Student: The target is the bacterial protein YffB: MKNPEKTTSHVTVFGIPNCDTVKKARTWLAGQALEVAFHDFKKQGVPVDLLPGWLAAVGWEALVNHKGTTWRKLDEATRLAVVDDASATALMLANPSVIKRPVVVWGDGSVSVGFSAEAFAGRV

The starting antibody Fv, with VH and VL each numbered sequentially, is: VH: QVQLVQSGAEVKKPGASVKVSCKASGYDFTEYNINWVRQAPRQGLEWMGMISPDGGSTRYAQKFKDRVTMTRDTSTSTVYMELSSLRSEDTAVYYCARLTVFYGSEDDRMYWGQGTLVTVSS VL: DIVMTQTPLSLSVTPGQPASISCRSSESLLDRLYDLSPYWYLHKPGQPPQLLIYLASNRASGVPDRFSGSGSGTDFTLKISRVEAEDVGVYYCMQYYYLPATFGGGTKVEIK

The two are predicted to dock like this:
Amino acid sequence: MKNPEKTTSHVTVFGIPNCDTVKKARTWLAGQALEVAFHDFKKQGVPVDLLPGWLAAVGWEALVNHKGTTWRKLDEATRLAVVDDASATALMLANPSVIKRPVVVWGDGSVSVGFSAEAFAGRV
Amino acid sequence: QVQLVQSGAEVKKPGASVKVSCKASGYDFTEYNINWVRQAPRQGLEWMGMISPDGGSTRYAQKFKDRVTMTRDTSTSTVYMELSSLRSEDTAVYYCARLTVFYGSEDDRMYWGQGTLVTVSS
Amino acid sequence: DIVMTQTPLSLSVTPGQPASISCRSSESLLDRLYDLSPYWYLHKPGQPPQLLIYLASNRASGVPDRFSGSGSGTDFTLKISRVEAEDVGVYYCMQYYYLPATFGGGTKVEIK
């Protein structure tokens, strides 16, 4: 179990490098005195072992990008079947592009989704 | 290719300040943090802090936070470490270093400057 | 701060024989599935530290394969399968998962 009173040297950004929001997050973080690791979903795959932690931290509704093209192209039966962490996990593994980007794992072990300079400033 | 070149040795009296420079070359200066680590005679290595050259943000070890200031000049690709209120126990070799975070890192190497001897004597 | 306890303080090794150095951290360095430290360095007089092993078990580029790192969580080991004259110096483990970065007390390796 990670000690929440300790500050780590790094954050990890998960996403796709050509995504505008991911680029903004990485650029903002590069100006902080932190080591910034990047996990590329396309090159390194969806980190199956990390998904339960992300789901516990933010919930499946925050992770699934309901406004994205990948979600909109799914048939209605498939969309309606996504109702919990288990069904969302199956969807995200089958359709990695449905995962909202970036996912950021912070030094204290907390998880965020998306980019906001104001929200990020509260976490460094 | 990657090179960190430090300023030369210094002799200081107790109570003075010292400012050590570290000039980087062979890579994009703004992409990597620079750390400062020292080693006193017959002692181990001690981390002092780090600076992000892009934004100038710093993190200092608690032991040094009231006496150390790290700055950078992006136009010359140079970082500086200034230590004030010097004491005899600050006599050490001071290193700048690129300490690599290897989880997801594109570069698995670590780079150190040649070291700068600072001697504090009365 | 994270304490890195390194043993032994010194080793005197017959050339060609193995050496083993232990490092224990006061907190786990395991982040989920990955150890994010330690780093093992060799420090020779008059030279900057030389990285040998990163992230517990990964050998740095250009480091001979007689060096290996193992362990996870809190207990880590550096092994030299056959000590050579050029391996003389002080070995340090370092953690850089938590701030401040901290180093072990060092292990002096000598040829007897």

Tutor: Every structure here, and every rise, fall or lack of change in binding, is a computational estimate rather than a measurement.

Student: True or false: VL D31N boosts affinity for the target.

Tutor: False; predicted affinity stays about level. The aspartate only grazes target H10, and the asparagine lies just as lightly against V105, W106, G107 and G109. Nearby, VL L33 trades target D49 for V105. The starting sequence remains our working design.

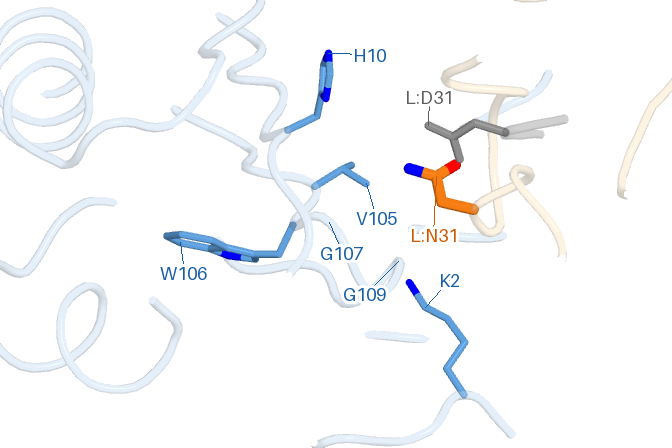
VL D31N near target H10, V105, G107 and G109, with the old side chain gray, the new one orange and target residues blue. Each close-up shows one of several predicted models, with close polar atoms joined by dashes; only those that persist from model to model count as bonds in the text.

Student: What does VL Y98G do to binding?

Tutor: Decline, and the predicted drop is large. The tyrosine rests against target K6 and T8, and the mutant has no reliable placement. Glycine probably removes that support and makes CDR-L3 more flexible.

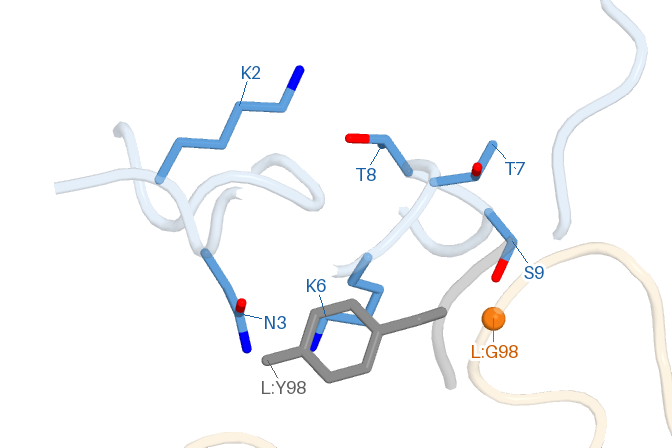
VL Y98G beside target K6, T7, T8 and S9.

Student: Is VH G104I/VL Y97H a favourable change?

Tutor: Neutral, by prediction, so we leave it out. VH 104 gives up a faint touch on target F38. The histidine loses tyrosine's packing on target H10 but keeps T8 and the backbone pairing with S9, which may be what matters most there.

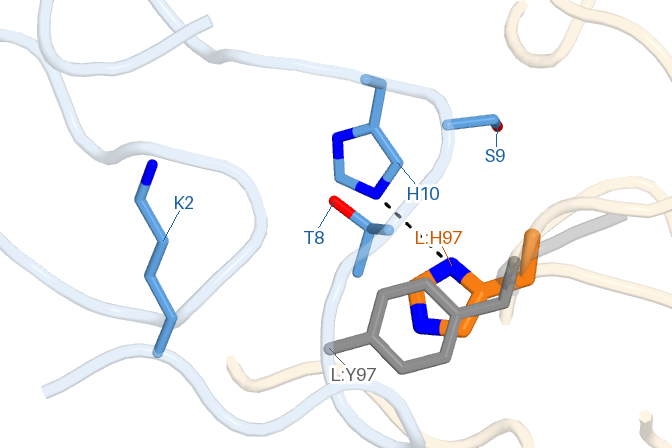
VL Y97H beside target T8, S9 and H10.

Student: Would VH G104D/VL L99V tighten or loosen the grip?

Tutor: Loosen it, in the model. VL L99 pairs its backbone with target T7 and leans on S9, while VH G104 merely brushes F38. Beta-branched valine might disturb that pairing, but the mutant's pose is uncertain and either substitution could be responsible.

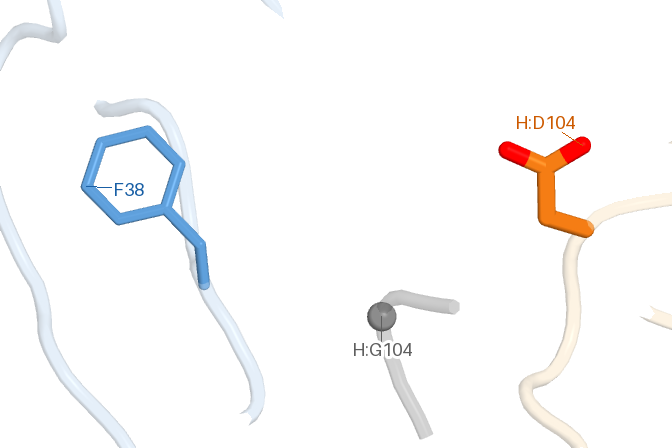
VH G104D, laid onto the working design's pose, near target F38.

Student: True or false: VH N33R raises affinity.

Tutor: False; computed affinity falls sharply. The asparagine hydrogen-bonds to target E35 and the backbone of L34. Arginine looks like a partner for glutamate, yet no convincing complex emerges. It is probably too long for this spot.

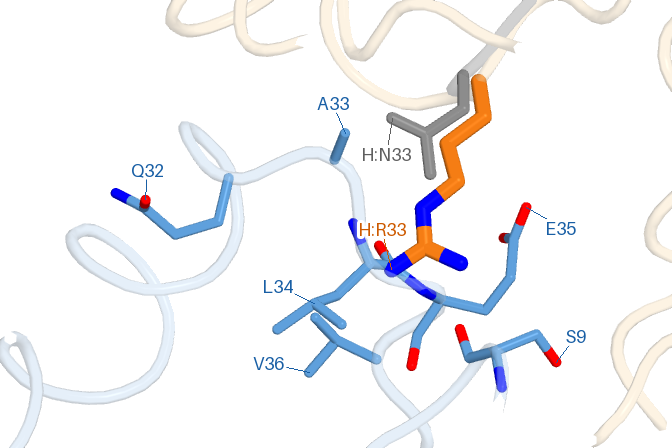
VH N33R, laid onto the working design's pose, beside target A33, L34 and E35.

Student: A verdict on VH P53Q/G56S?

Tutor: Improvement, as predicted, and this becomes the working design. Neither old residue holds a steady contact. Now VH Q53 packs against target A30 and bonds to it backbone to backbone, while VH S56 hydrogen-bonds to the G31 backbone. Replacing proline frees a backbone NH and serine adds a hydroxyl, both plausible partners for carbonyls at a helix end. Their contributions cannot be separated.

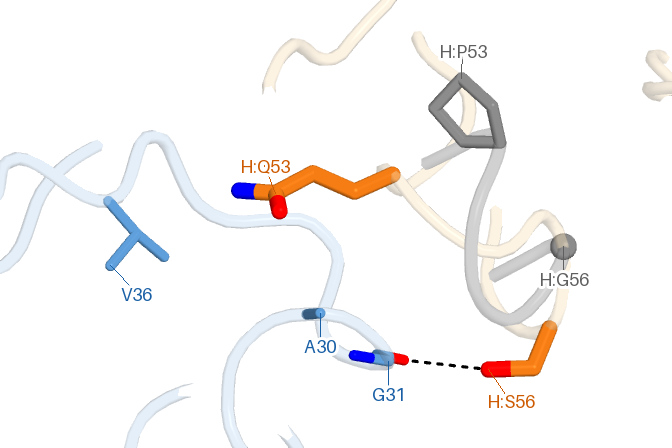
VH P53Q/G56S by target A30, G31 and V36, with the old binder laid onto the new pose.

Student: Is VH S52N/VL L99M favourable?

Tutor: No, it is predicted to be strongly unfavourable, with no dependable pose. VH S52 sits against target G31 and Q32, where asparagine may be crowded. Methionine also replaces the leucine lying on target S9, so the cause is ambiguous.

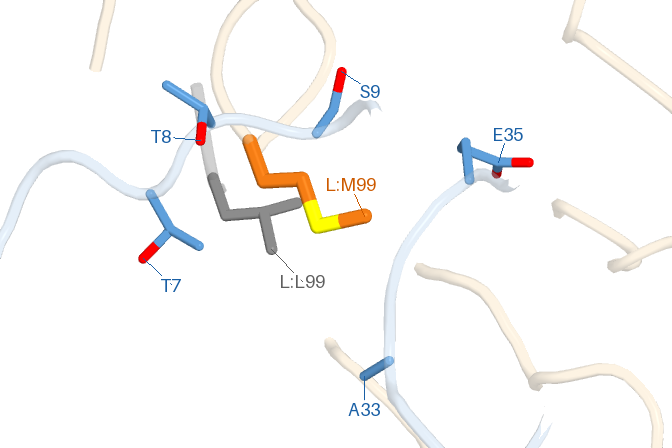
VL L99M near target T7, S9, A33 and E35.

Student: Does VL Y96L tighten or loosen the hold?

Tutor: It loosens the modelled hold. Leucine keeps the backbone hydrogen bond to target S9 but loses tyrosine's packing and hydrogen bond with E35. VH N33 also loses its bond to that glutamate, though VH T100 gains one. Leucine seems too short to replace the ring.

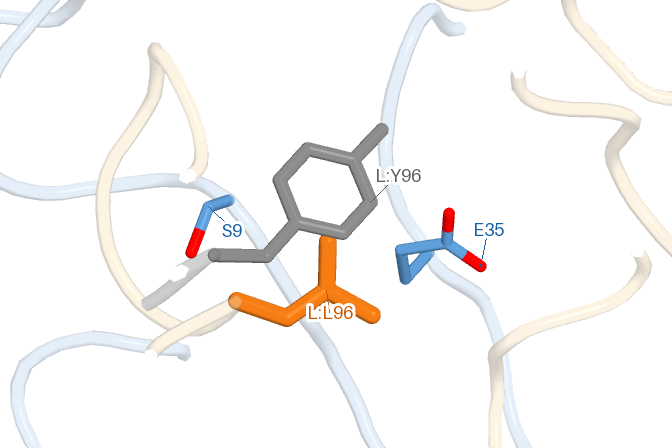
VL Y96L with target S9 and E35.

Student: True or false: VH N33Y/S52E improves affinity.

Tutor: False; expected affinity drops steeply, and the mutant cannot be placed with confidence. VH N33 bonds to target L34 and E35, and VH S52 nestles against G31 and Q32. Both replacements are larger, so crowding at either site is plausible.

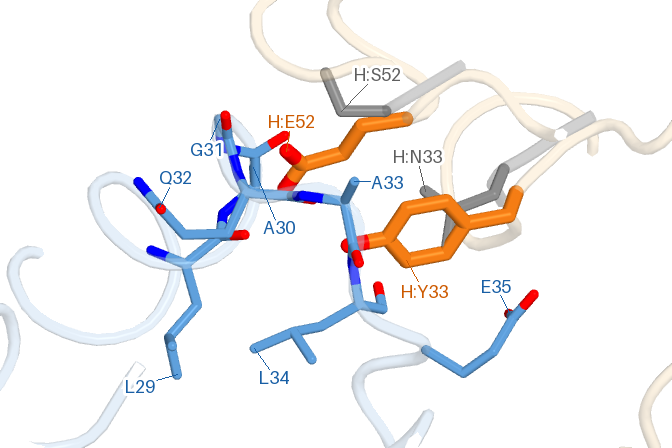
VH N33Y/S52E, laid onto the working design's pose, along target L29 to E35.

Student: Sum up VH D54N/VL Y96R.

Tutor: Decline, a severe one in the prediction, leaving no trustworthy pose. VH D54 meets target A30 through its backbone, which asparagine could also do. That casts suspicion on swapping the ring against target E35 for flexible arginine, though the pair doesn't prove it.

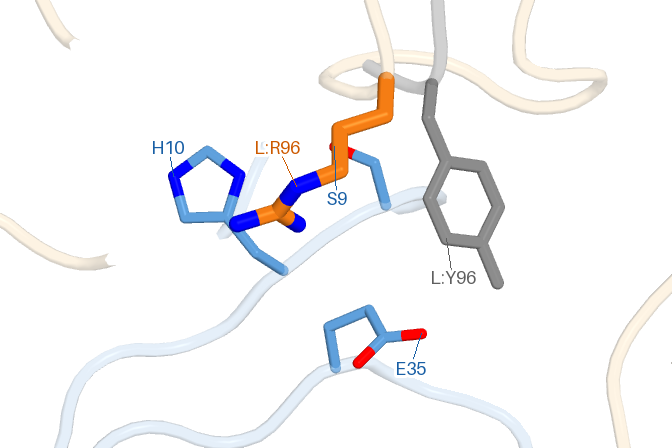
VL Y96R beside target S9, H10 and E35.

Student: Is VH S52K alone favourable for binding?

Tutor: No, the model finds it very unfavourable. Serine fits against target G31 and Q32, whereas lysine yields no settled complex. Together with the asparagine and glutamate mutants, this suggests room for only a small side chain.

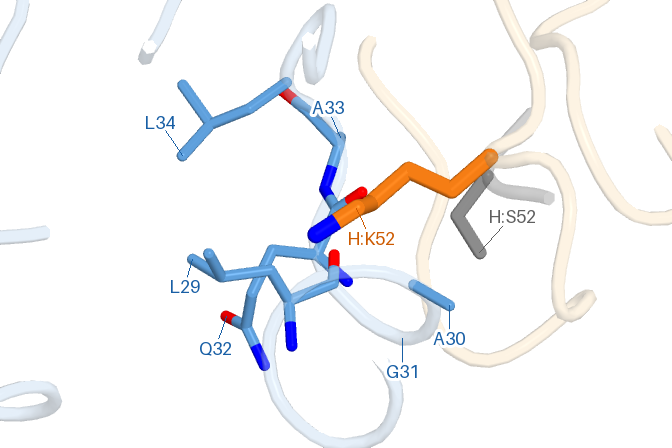
VH S52K, laid onto the working design's pose, near target A30, G31, Q32 and A33.

Student: Would VL Y96H/L99Q tighten or loosen the grip?

Tutor: Tighten it, by prediction, so both substitutions join the working design. Histidine keeps a ring against target E35 and the backbone bond to S9, suggesting that tyrosine's hydroxyl is dispensable. Glutamine retains leucine's contacts with target T7 and S9, and its amide adds a hydrogen bond to the A33 backbone. The pose also shifts, bringing VH E31 into a salt bridge with target R26 and VH T100 into a hydrogen bond with E35. The credit belongs to the pair.

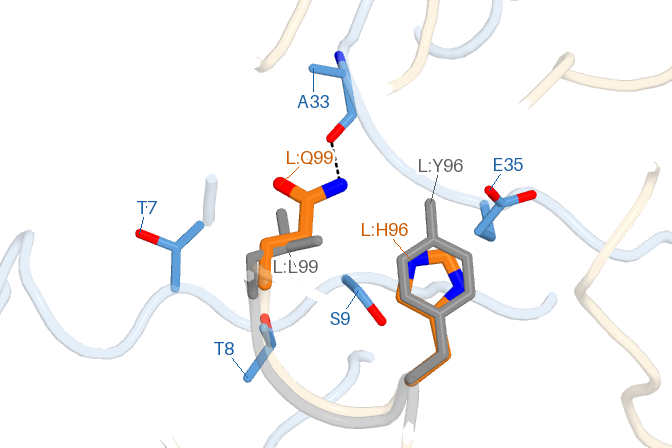
VL Y96H/L99Q among target T7, S9, A33 and E35.

Student: True or false: VH Q53Y/G104N strengthens binding.

Tutor: False; predicted binding is far weaker, and the pose is unresolved. VH Q53 lies on target A30, and the VH G104 backbone now bonds to target Q44. Tyrosine might crowd the helix, or asparagine might restrict a turn that glycine allows.

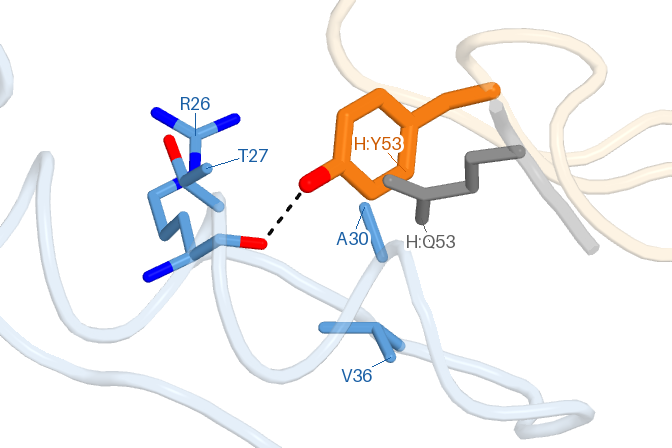
VH Q53Y near target R26, T27, A30 and V36.

Student: And a verdict on VH Y103G/VL Y34M?

Tutor: Decline, computed to be large. Both tyrosines press on target L50, and VL Y34 also covers V105. Glycine only skims target T12 and A37, methionine hardly reaches L50, and the salt bridge to R26 disappears. Losing aromatic cover over a hydrophobic patch is the likely cost.

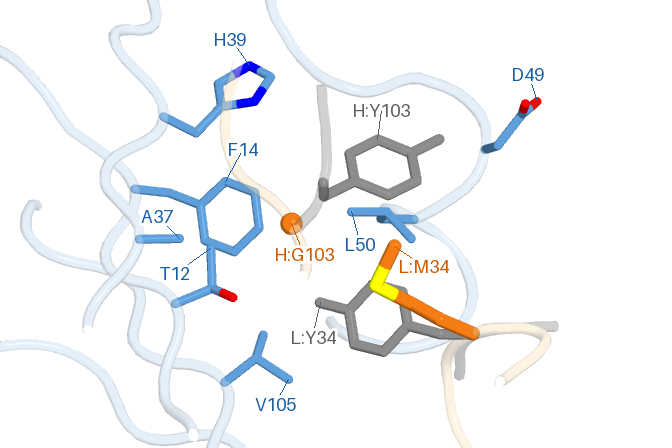
VH Y103G/VL Y34M with target T12, A37, L50 and V105.

Student: Is VL D31N favourable on the current working design?

Tutor: Yes, the prediction is favourable, and it is kept. The aspartate now hovers by target G107, D108 and G109. Asparagine hydrogen-bonds to the G107 backbone and packs against the other two, while VL R32 gains a backbone pairing with D108. Removing a negative charge beside target D108 probably helps. In the starting design the aspartate lies near target H10 instead, which may explain why the same substitution is neutral there.

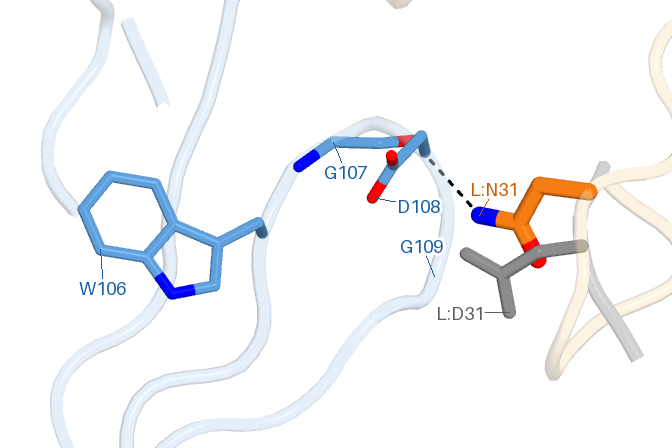
VL D31N beside target W106, G107, D108 and G109.

Student: Which design is best overall?

Tutor: The one carrying VH P53Q/G56S and VL D31N/Y96H/L99Q, predicted to bind far better than the start: VH: QVQLVQSGAEVKKPGASVKVSCKASGYDFTEYNINWVRQAPRQGLEWMGMISQDGSSTRYAQKFKDRVTMTRDTSTSTVYMELSSLRSEDTAVYYCARLTVFYGSEDDRMYWGQGTLVTVSS VL: DIVMTQTPLSLSVTPGQPASISCRSSESLLNRLYDLSPYWYLHKPGQPPQLLIYLASNRASGVPDRFSGSGSGTDFTLKISRVEAEDVGVYYCMQHYYQPATFGGGTKVEIK

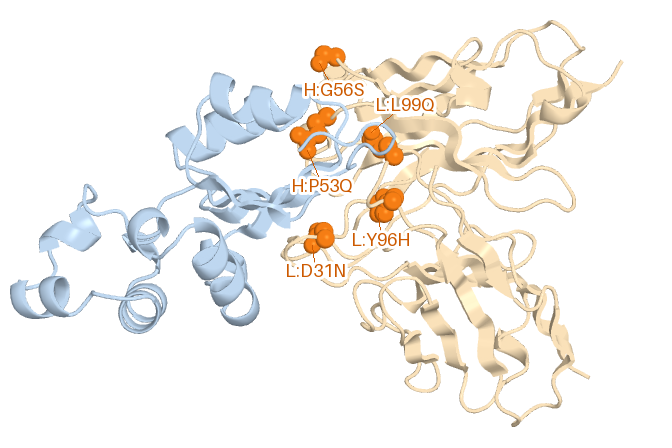
The whole final complex, with the target pale blue, the binder pale orange and side chains that differ from the start as orange spheres.

Student: What does this target want from a binder?

Tutor: The predictions favour hydrogen bonds to its exposed backbone. Around target A30 and G31, that means glutamine at VH 53 together with serine at VH 56, beside a small VH 52. Target L34 and E35 suit a compact asparagine at VH 33, with a ring at VL 96 against the glutamate. Along target K6 to S9, they favour backbone pairing from VL 97 and 99, tyrosine at VL 98, and glutamine at VL 99 alongside histidine at VL 96. Target D108 prefers a neutral amide at VL 31, and the tyrosines at VH 103 and VL 34 are best kept as a pair.

They argue against enlarging VH 33 or 52, stripping away those aromatic rings, and adding arginine simply because target E35 is close.